Interviewer: The target is a type III effector from Pseudomonadota: MSSSVETLLFALNLMPEVVAFEQVQAVIEEHYDYTPTRFTNGSGDDMVVNEAGTNEGSCKIFAFAKLHKLTDEQTLACFGHFFRDHVLSNPEGDDHANIRTFMRHSLADVHFDGDALKPKAG

The starting binder is this nanobody: QWQLVESGGGLVQAGGSLRLSCTASGFTLGGYQMGWYRQTAGNEREWVAFIMKRGTAIYADSVKGRFTISRDNAKNTVYLQMNSLKPEDTAVYYCAAIESESGGGFHWGQGTPVTVSS

The two are predicted to dock like this:
Amino acid sequence: MSSSVETLLFALNLMPEVVAFEQVQAVIEEHYDYTPTRFTNGSGDDMVVNEAGTNEGSCKIFAFAKLHKLTDEQTLACFGHFFRDHVLSNPEGDDHANIRTFMRHSLADVHFDGDALKPKAG
Amino acid sequence: QWQLVESGGGLVQAGGSLRLSCTASGFTLGGYQMGWYRQTAGNEREWVAFIMKRGTAIYADSVKGRFTISRDNAKNTVYLQMNSLKPEDTAVYYCAAIESESGGGFHWGQGTPVTVSS
Repeated sequence: MSSSVETLLFALNLMPEVVAFEQVQAVIEEHYDYTPTRFTNGSGDDMVVNEAGTNEGSCKIFAFAKLHKLTDEQTLACFGHFFRDHVLSNPEGDDHANIRTFMRHSLADVHFDGDALKPKAG
Repeated sequence: QWQLVESGGGLVQAGGSLRLSCTASGFTLGGYQMGWYRQTAGNEREWVAFIMKRGTAIYADSVKGRFTISRDNAKNTVYLQMNSLKPEDTAVYYCAAIESESGGGFHWGQGTPVTVSS
């Protein structure tokens, strides 16, 4: 019996290009309790500071990626069309700062002030 | 000095093939995510293909199944194999690297023109 988390992790490993952002968000909502949490992404002058309750799609994805020890490539795949269609199609754009900064750094440069995701009881 | 130099462009008939090369100098390409973009006069650059550090490749829908991106880190080179070319593929093709350090962004080559005749 594969859970939707296991199905998502298999897709991220074997066919990351088919992963949809909405699929990732739905899997997280189904299996985790989310707490808005401050996090930073990147380092030095390039760092993005995300106050608790902002950029919640990114907050959930980066927390999920840390919990499951995803590679940087798998983490980017979780952003789905925001990465593939928006960021890659507009390489000199200034939108999607968390994706653009993450591409220049890595998951090791993402730091949370607390636990944004906790597995649901039961 | 860091440079990306594209080569392999030219004139080809529709249905034909070309292989573009992009060679890095002044830095080691293997630490970078790499892409190919193309541009026609008066238009913004269009993403074509992207290859991640570990070799995972993704493609724009317009080229999927016809183009293949690959990398050879020993030669400091990334390739774009273009098969079944169409007149709509006519453009200047640019190689790009994503700088991984603070303050970085996309680093561009000078471009190599490709013309596909009908």

With each chain numbered sequentially, how does it sit?

Designer: Its framework and CDR2 cover a nonpolar patch: binder Y37, W47, F50 and I58 surround target L88, while binder Y37, F106 and W108 meet target P91. The CDR2 backbone hydrogen-bonds to target E73, and CDR3 reaches target M103 and R104. Nothing here is measured; all structures and outcomes are computed predictions.

Interviewer: What happens in the first round, with binder edits R54->H and I58->L?

Designer: In CDR2, R54 contacts target E73, and I58 lies against target R84 and L88. The pair ranks worse. No reliable pose emerges, and neither edit can be singled out.

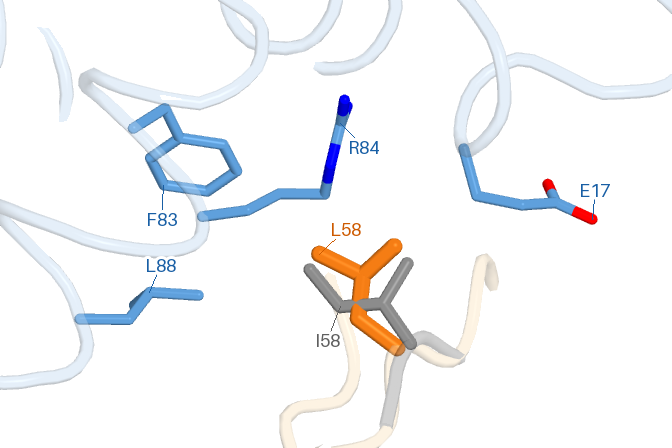
I58->L near target R84 and L88, with the old side chain gray, the new one orange and target residues blue. Only one of the repeated predictions is pictured each time, with dashes for its possible hydrogen bonds; some don't hold up in repeat predictions, and the text doesn't count them.

Interviewer: And G103->P, in CDR3?

Designer: The glycine grazes target D46. The ranking hardly moves, so the start remains the working design. Proline finds no lasting partner; binder S100 gains contact with target R104 while binder W108 loses its hydrogen bond to target E92, perhaps an even trade.

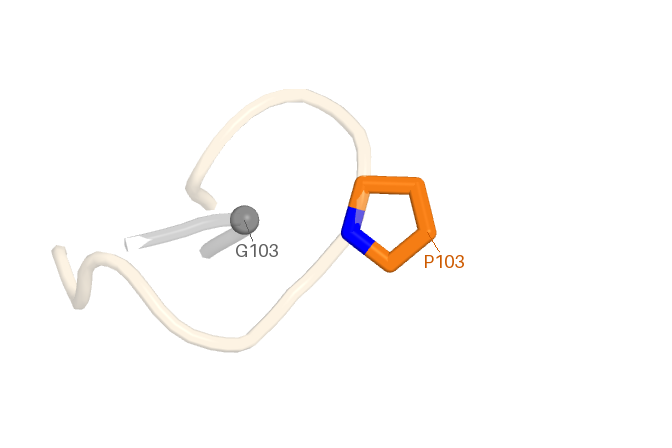
G103->P, with no target residue close enough to draw.

Interviewer: What about S102->R with F106->Y?

Designer: S102 brushes target D45 and D46, and F106 rests on target P91. This ranks worse. Arginine beside two aspartates sounds attractive, but there is no dependable pose to support a salt bridge.

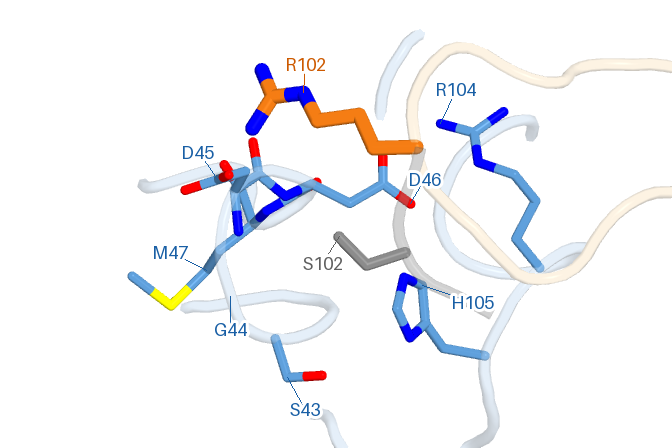
S102->R near target D45, D46 and R104.

Interviewer: S100->A alone?

Designer: This CDR3 serine only skims target R104. Alanine ranks worse and leaves the placement uncertain. So faint a contact doesn't explain the cost of losing a hydroxyl.

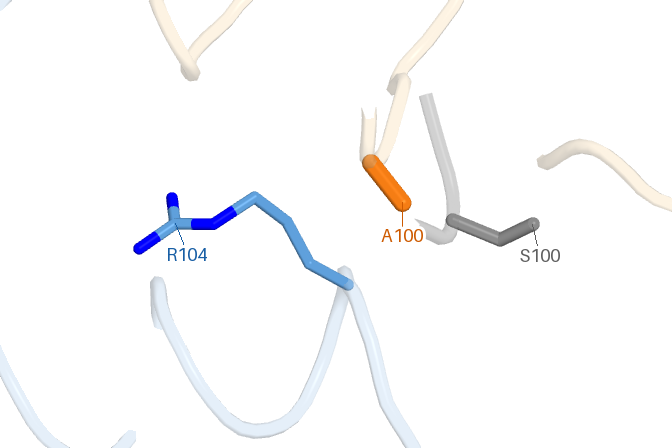
S100->A beside target R104.

Interviewer: How do M52->H and G55->Y fare in CDR2?

Designer: M52 lies against target E73 and F83, while G55 has no regular partner. They rank far worse, without a clear pose. Two new rings may crowd the loop, though either could be responsible.

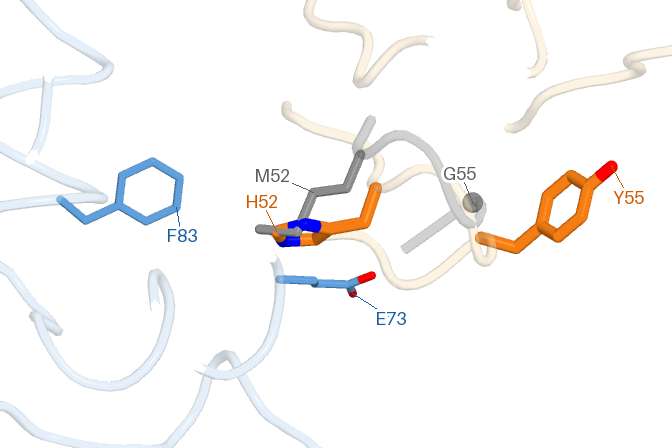
M52->H and G55->Y with target E73 and F83.

Interviewer: Suppose S102->R comes with G105->W?

Designer: S102 lightly meets target D45 and D46, as G105 does target R104. The result ranks far worse. Its pose is unresolved, so crowding by tryptophan is only a guess.

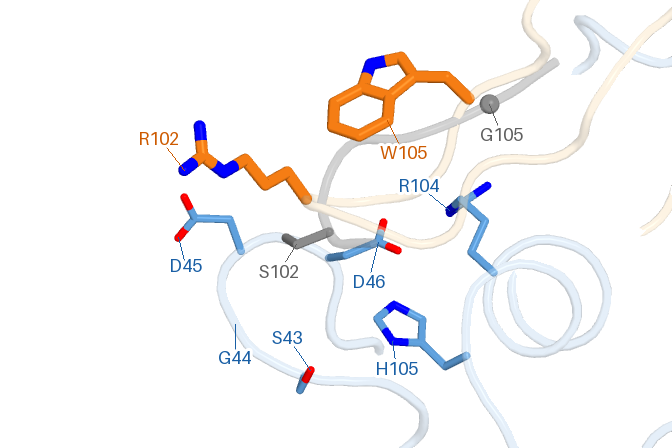
S102->R and G105->W near target D45, D46 and R104.

Interviewer: And R54->Y with S102->R?

Designer: R54 bonds through its backbone to target E73, and S102 borders the same aspartates. This ranks worse, with no trustworthy placement. All three pairs containing S102->R fall behind, but none isolates it.

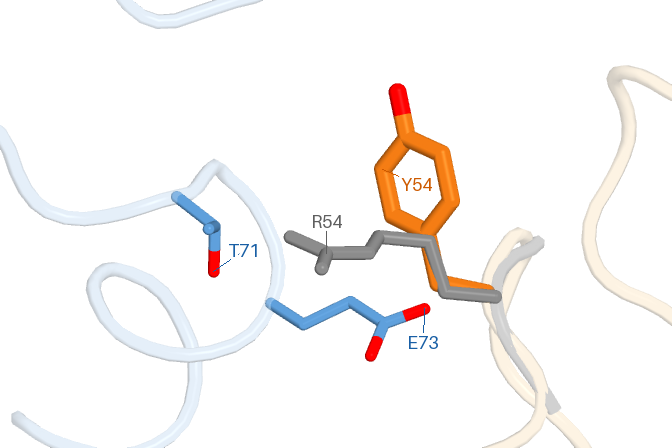
R54->Y beside target T71 and E73.

Interviewer: What of Q33->M with R54->H?

Designer: Q33, in CDR1, grazes target L76 and M103, while R54 leans on target E73. The pair ranks far better and becomes the working design. M33 settles against target M103, and H54 merely brushes target D72. Binder W47 and K53 gain hydrogen bonds to the backbones of target R84 and R104, respectively, though some packing on target F83 and L88 goes. Methionine plausibly suits its nonpolar neighbour better than glutamine, but the credit belongs to the pair.

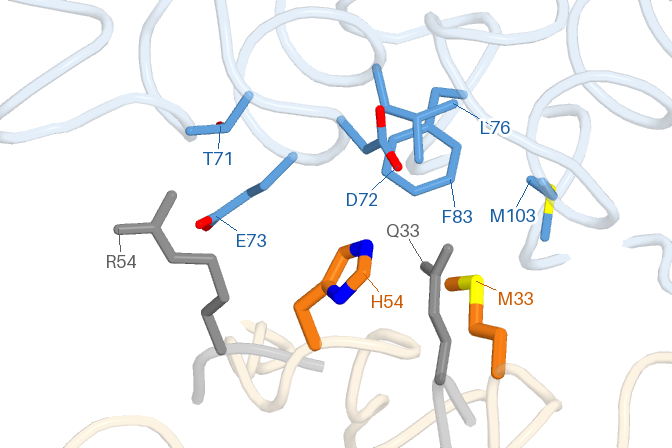
Q33->M and R54->H with target D72, E73, L76 and M103.

Interviewer: From there, G104->Y?

Designer: The CDR3 glycine just reaches target R104. Tyrosine ranks worse. It makes no lasting contact, and the losses elsewhere include binder D61's salt bridge to target R84. The ring may disturb the fit while adding nothing.

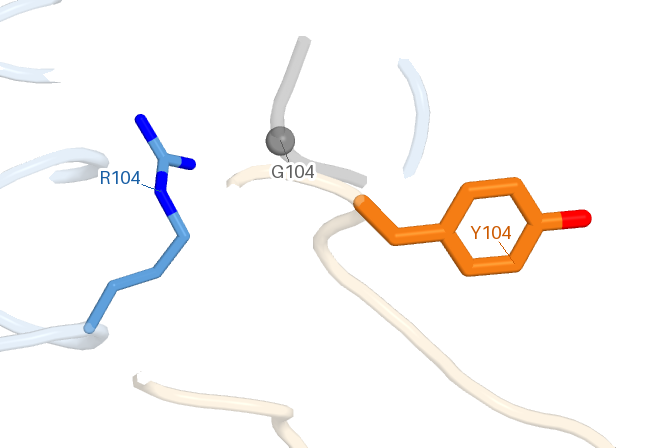
G104->Y near target R104.

Interviewer: K53->Q together with I98->A?

Designer: K53 hydrogen-bonds to the backbone of target R104 and H105, and I98 presses on that arginine. Together the edits rank worse. Q53 loses its hold and A98 only skims target M103 and R104, suggesting that the shorter side chains lack reach.

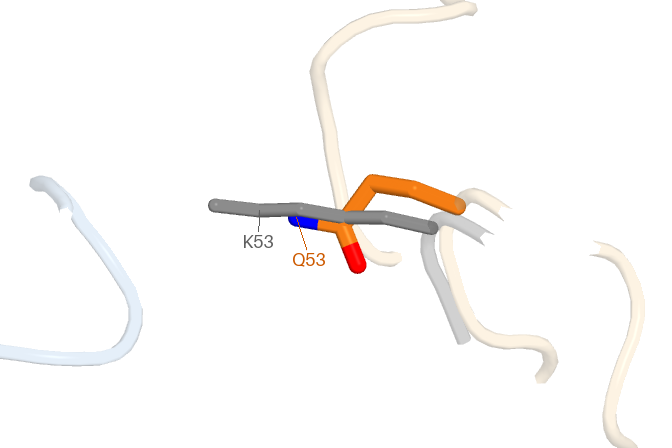
K53->Q, with no target residue within drawing distance.

Interviewer: How about M33->Y and M52->G?

Designer: M33 touches target M103, and M52 now sits against target D72 and L76. This round ranks better, and both edits carry forward. The pose shifts: Y33 spans target E73, L76 and M103, and binder F50 regains target F83. Backbone bonds from binder K53 and H54 to target E73 replace bonds to target R84, R104 and H105. Glycine may make room for the broad ring, although neither edit appears alone.

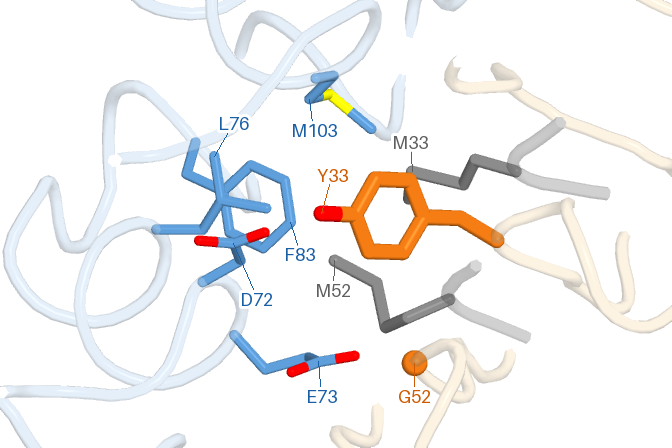
M33->Y and M52->G among target E73, L76, F83 and M103.

Interviewer: Then G52->H with A57->F?

Designer: G52 has slight contact with target E73, and A57 with target P16 and E17. The variant ranks far worse and has no settled pose. Histidine at 52 again accompanies a large drop, possibly through crowding, but again it has a companion edit.

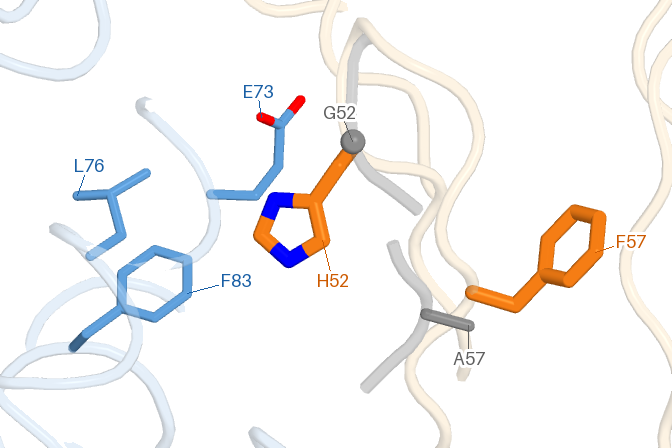
G52->H and A57->F near target E73, L76 and F83.

Interviewer: What does K53->T do by itself?

Designer: K53's backbone hydrogen-bonds to target E73. Threonine ranks worse. That bond survives, so the contacts leave the drop unexplained.

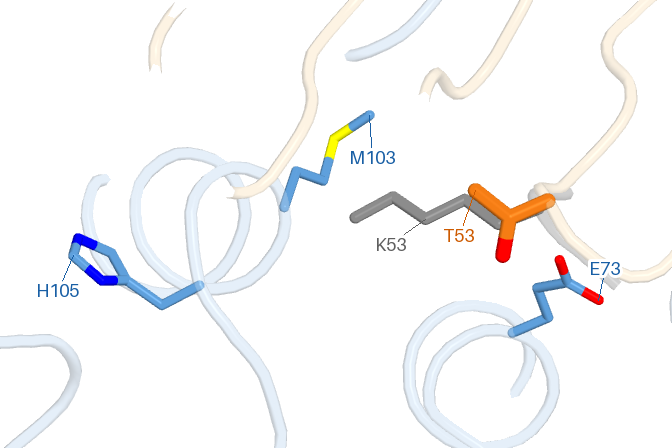
K53->T with target E73, M103 and H105.

Interviewer: And I58->P with S100->D?

Designer: I58 lies across target E17, F83 and R84, while S100 brushes target M103 and R104. These rank far worse, with no convincing pose. Proline might distort the strand by removing a backbone hydrogen-bond donor, or the added charge might be unwelcome.

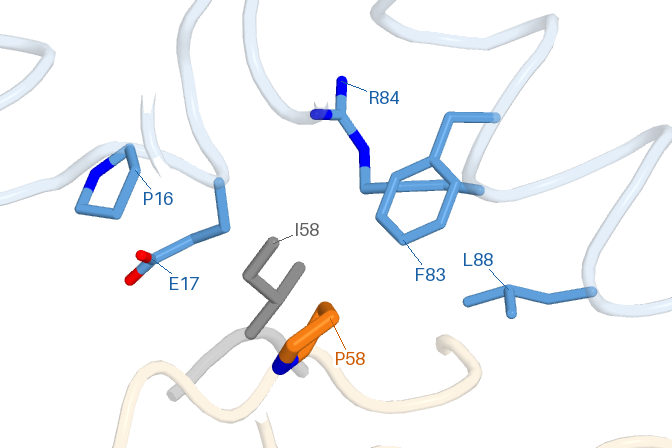
I58->P near target E17, F83 and R84.

Interviewer: What follows from Y33->I and F50->M?

Designer: Y33 covers target E73, L76 and M103, and F50 covers target F83 and L88. Replacing both ranks far worse. The placement becomes uncertain, perhaps because flat rings fill this surface in a way aliphatic chains cannot.

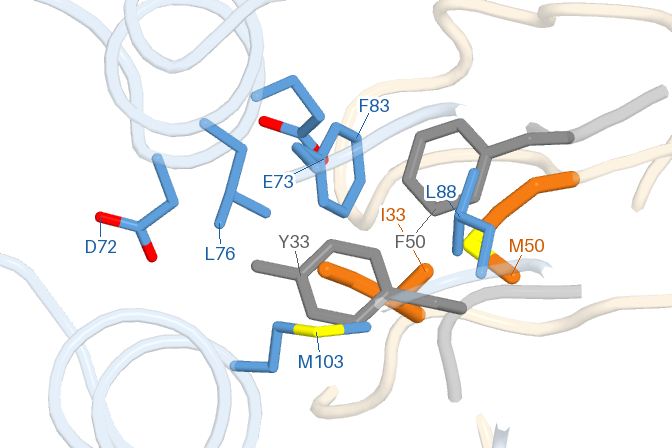
Y33->I and F50->M with target L76, F83, L88 and M103.

Interviewer: F50->Y on its own?

Designer: F50 rests against target F83 and L88. Tyrosine ranks better and joins the working design. It keeps both contacts, while binder H54 gains packing on target E73 and binder E99 a salt bridge to target R100; binder K64 loses target E17. The hydroxyl shows no bond to the target, so its benefit may be indirect.

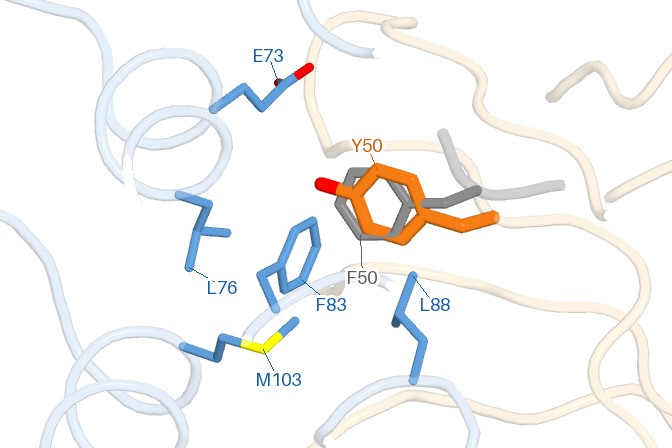
F50->Y beside target F83 and L88.

Interviewer: What about Y50->L with G104->L?

Designer: Y50 meets target F83 and L88, and G104 grazes target R104. The leucines rank far worse. L50 keeps both partners, L104 has no stable one, and binder T56 loses its hydrogen bonds to target E73. New contacts, including a salt bridge from binder K53 to target D72, apparently don't compensate.

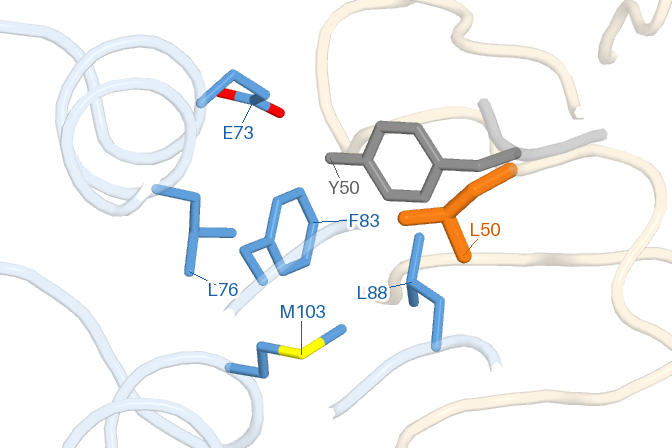
Y50->L with target E73, F83 and L88.

Interviewer: And E101->Q with G104->Q?

Designer: Both CDR3 residues lightly touch target R104. The ranking is essentially level, and neither edit is kept. Q101 still skims that arginine, Q104 has no fixed partner, and binder S102 gains target D46. Glycine therefore seems dispensable at 104, at least in this pairing.

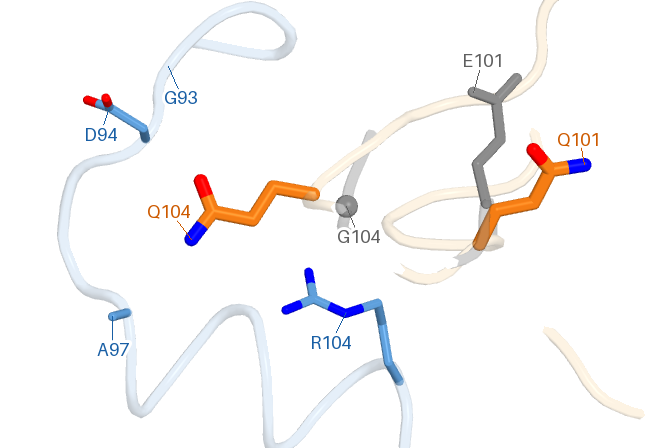
E101->Q and G104->Q near target D94, A97 and R104.

Interviewer: Which design comes out best overall?

Designer: The one carrying Q33->Y, F50->Y, M52->G and R54->H. It ranks far better than the start, with a confidently predicted interface: QWQLVESGGGLVQAGGSLRLSCTASGFTLGGYYMGWYRQTAGNEREWVAYIGKHGTAIYADSVKGRFTISRDNAKNTVYLQMNSLKPEDTAVYYCAAIESESGGGFHWGQGTPVTVSS

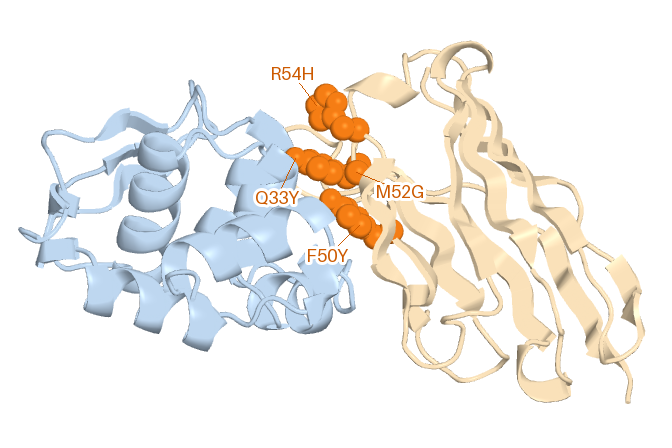
The final complex, with the target pale blue, the binder pale orange and side chains differing from the start as orange spheres.

Interviewer: So what does this target want from a binder?

Designer: The predictions favor aromatic cover for its nonpolar surface: binder Y33 on target L76 and M103, paired with a small G52, and binder Y50 on target F83 and L88. Binder Y37, W47, F106 and W108 extend that cover over target L88 and P91. Isoleucines fill in, binder I58 against target E17 and R84, and binder I98 against target M103.

Polar contacts complete the site. The backbones of binder K53, H54 and T56, plus the threonine hydroxyl, hold target E73, while acidic binder E99 pairs with target R100 and R104.

The predictions also favor keeping binder K53 and S100, and avoiding tyrosine at 104. On the weaker evidence of paired edits, they discourage histidine at 52, proline at 58, arginine at 102 and giving up the rings at 33 and 50.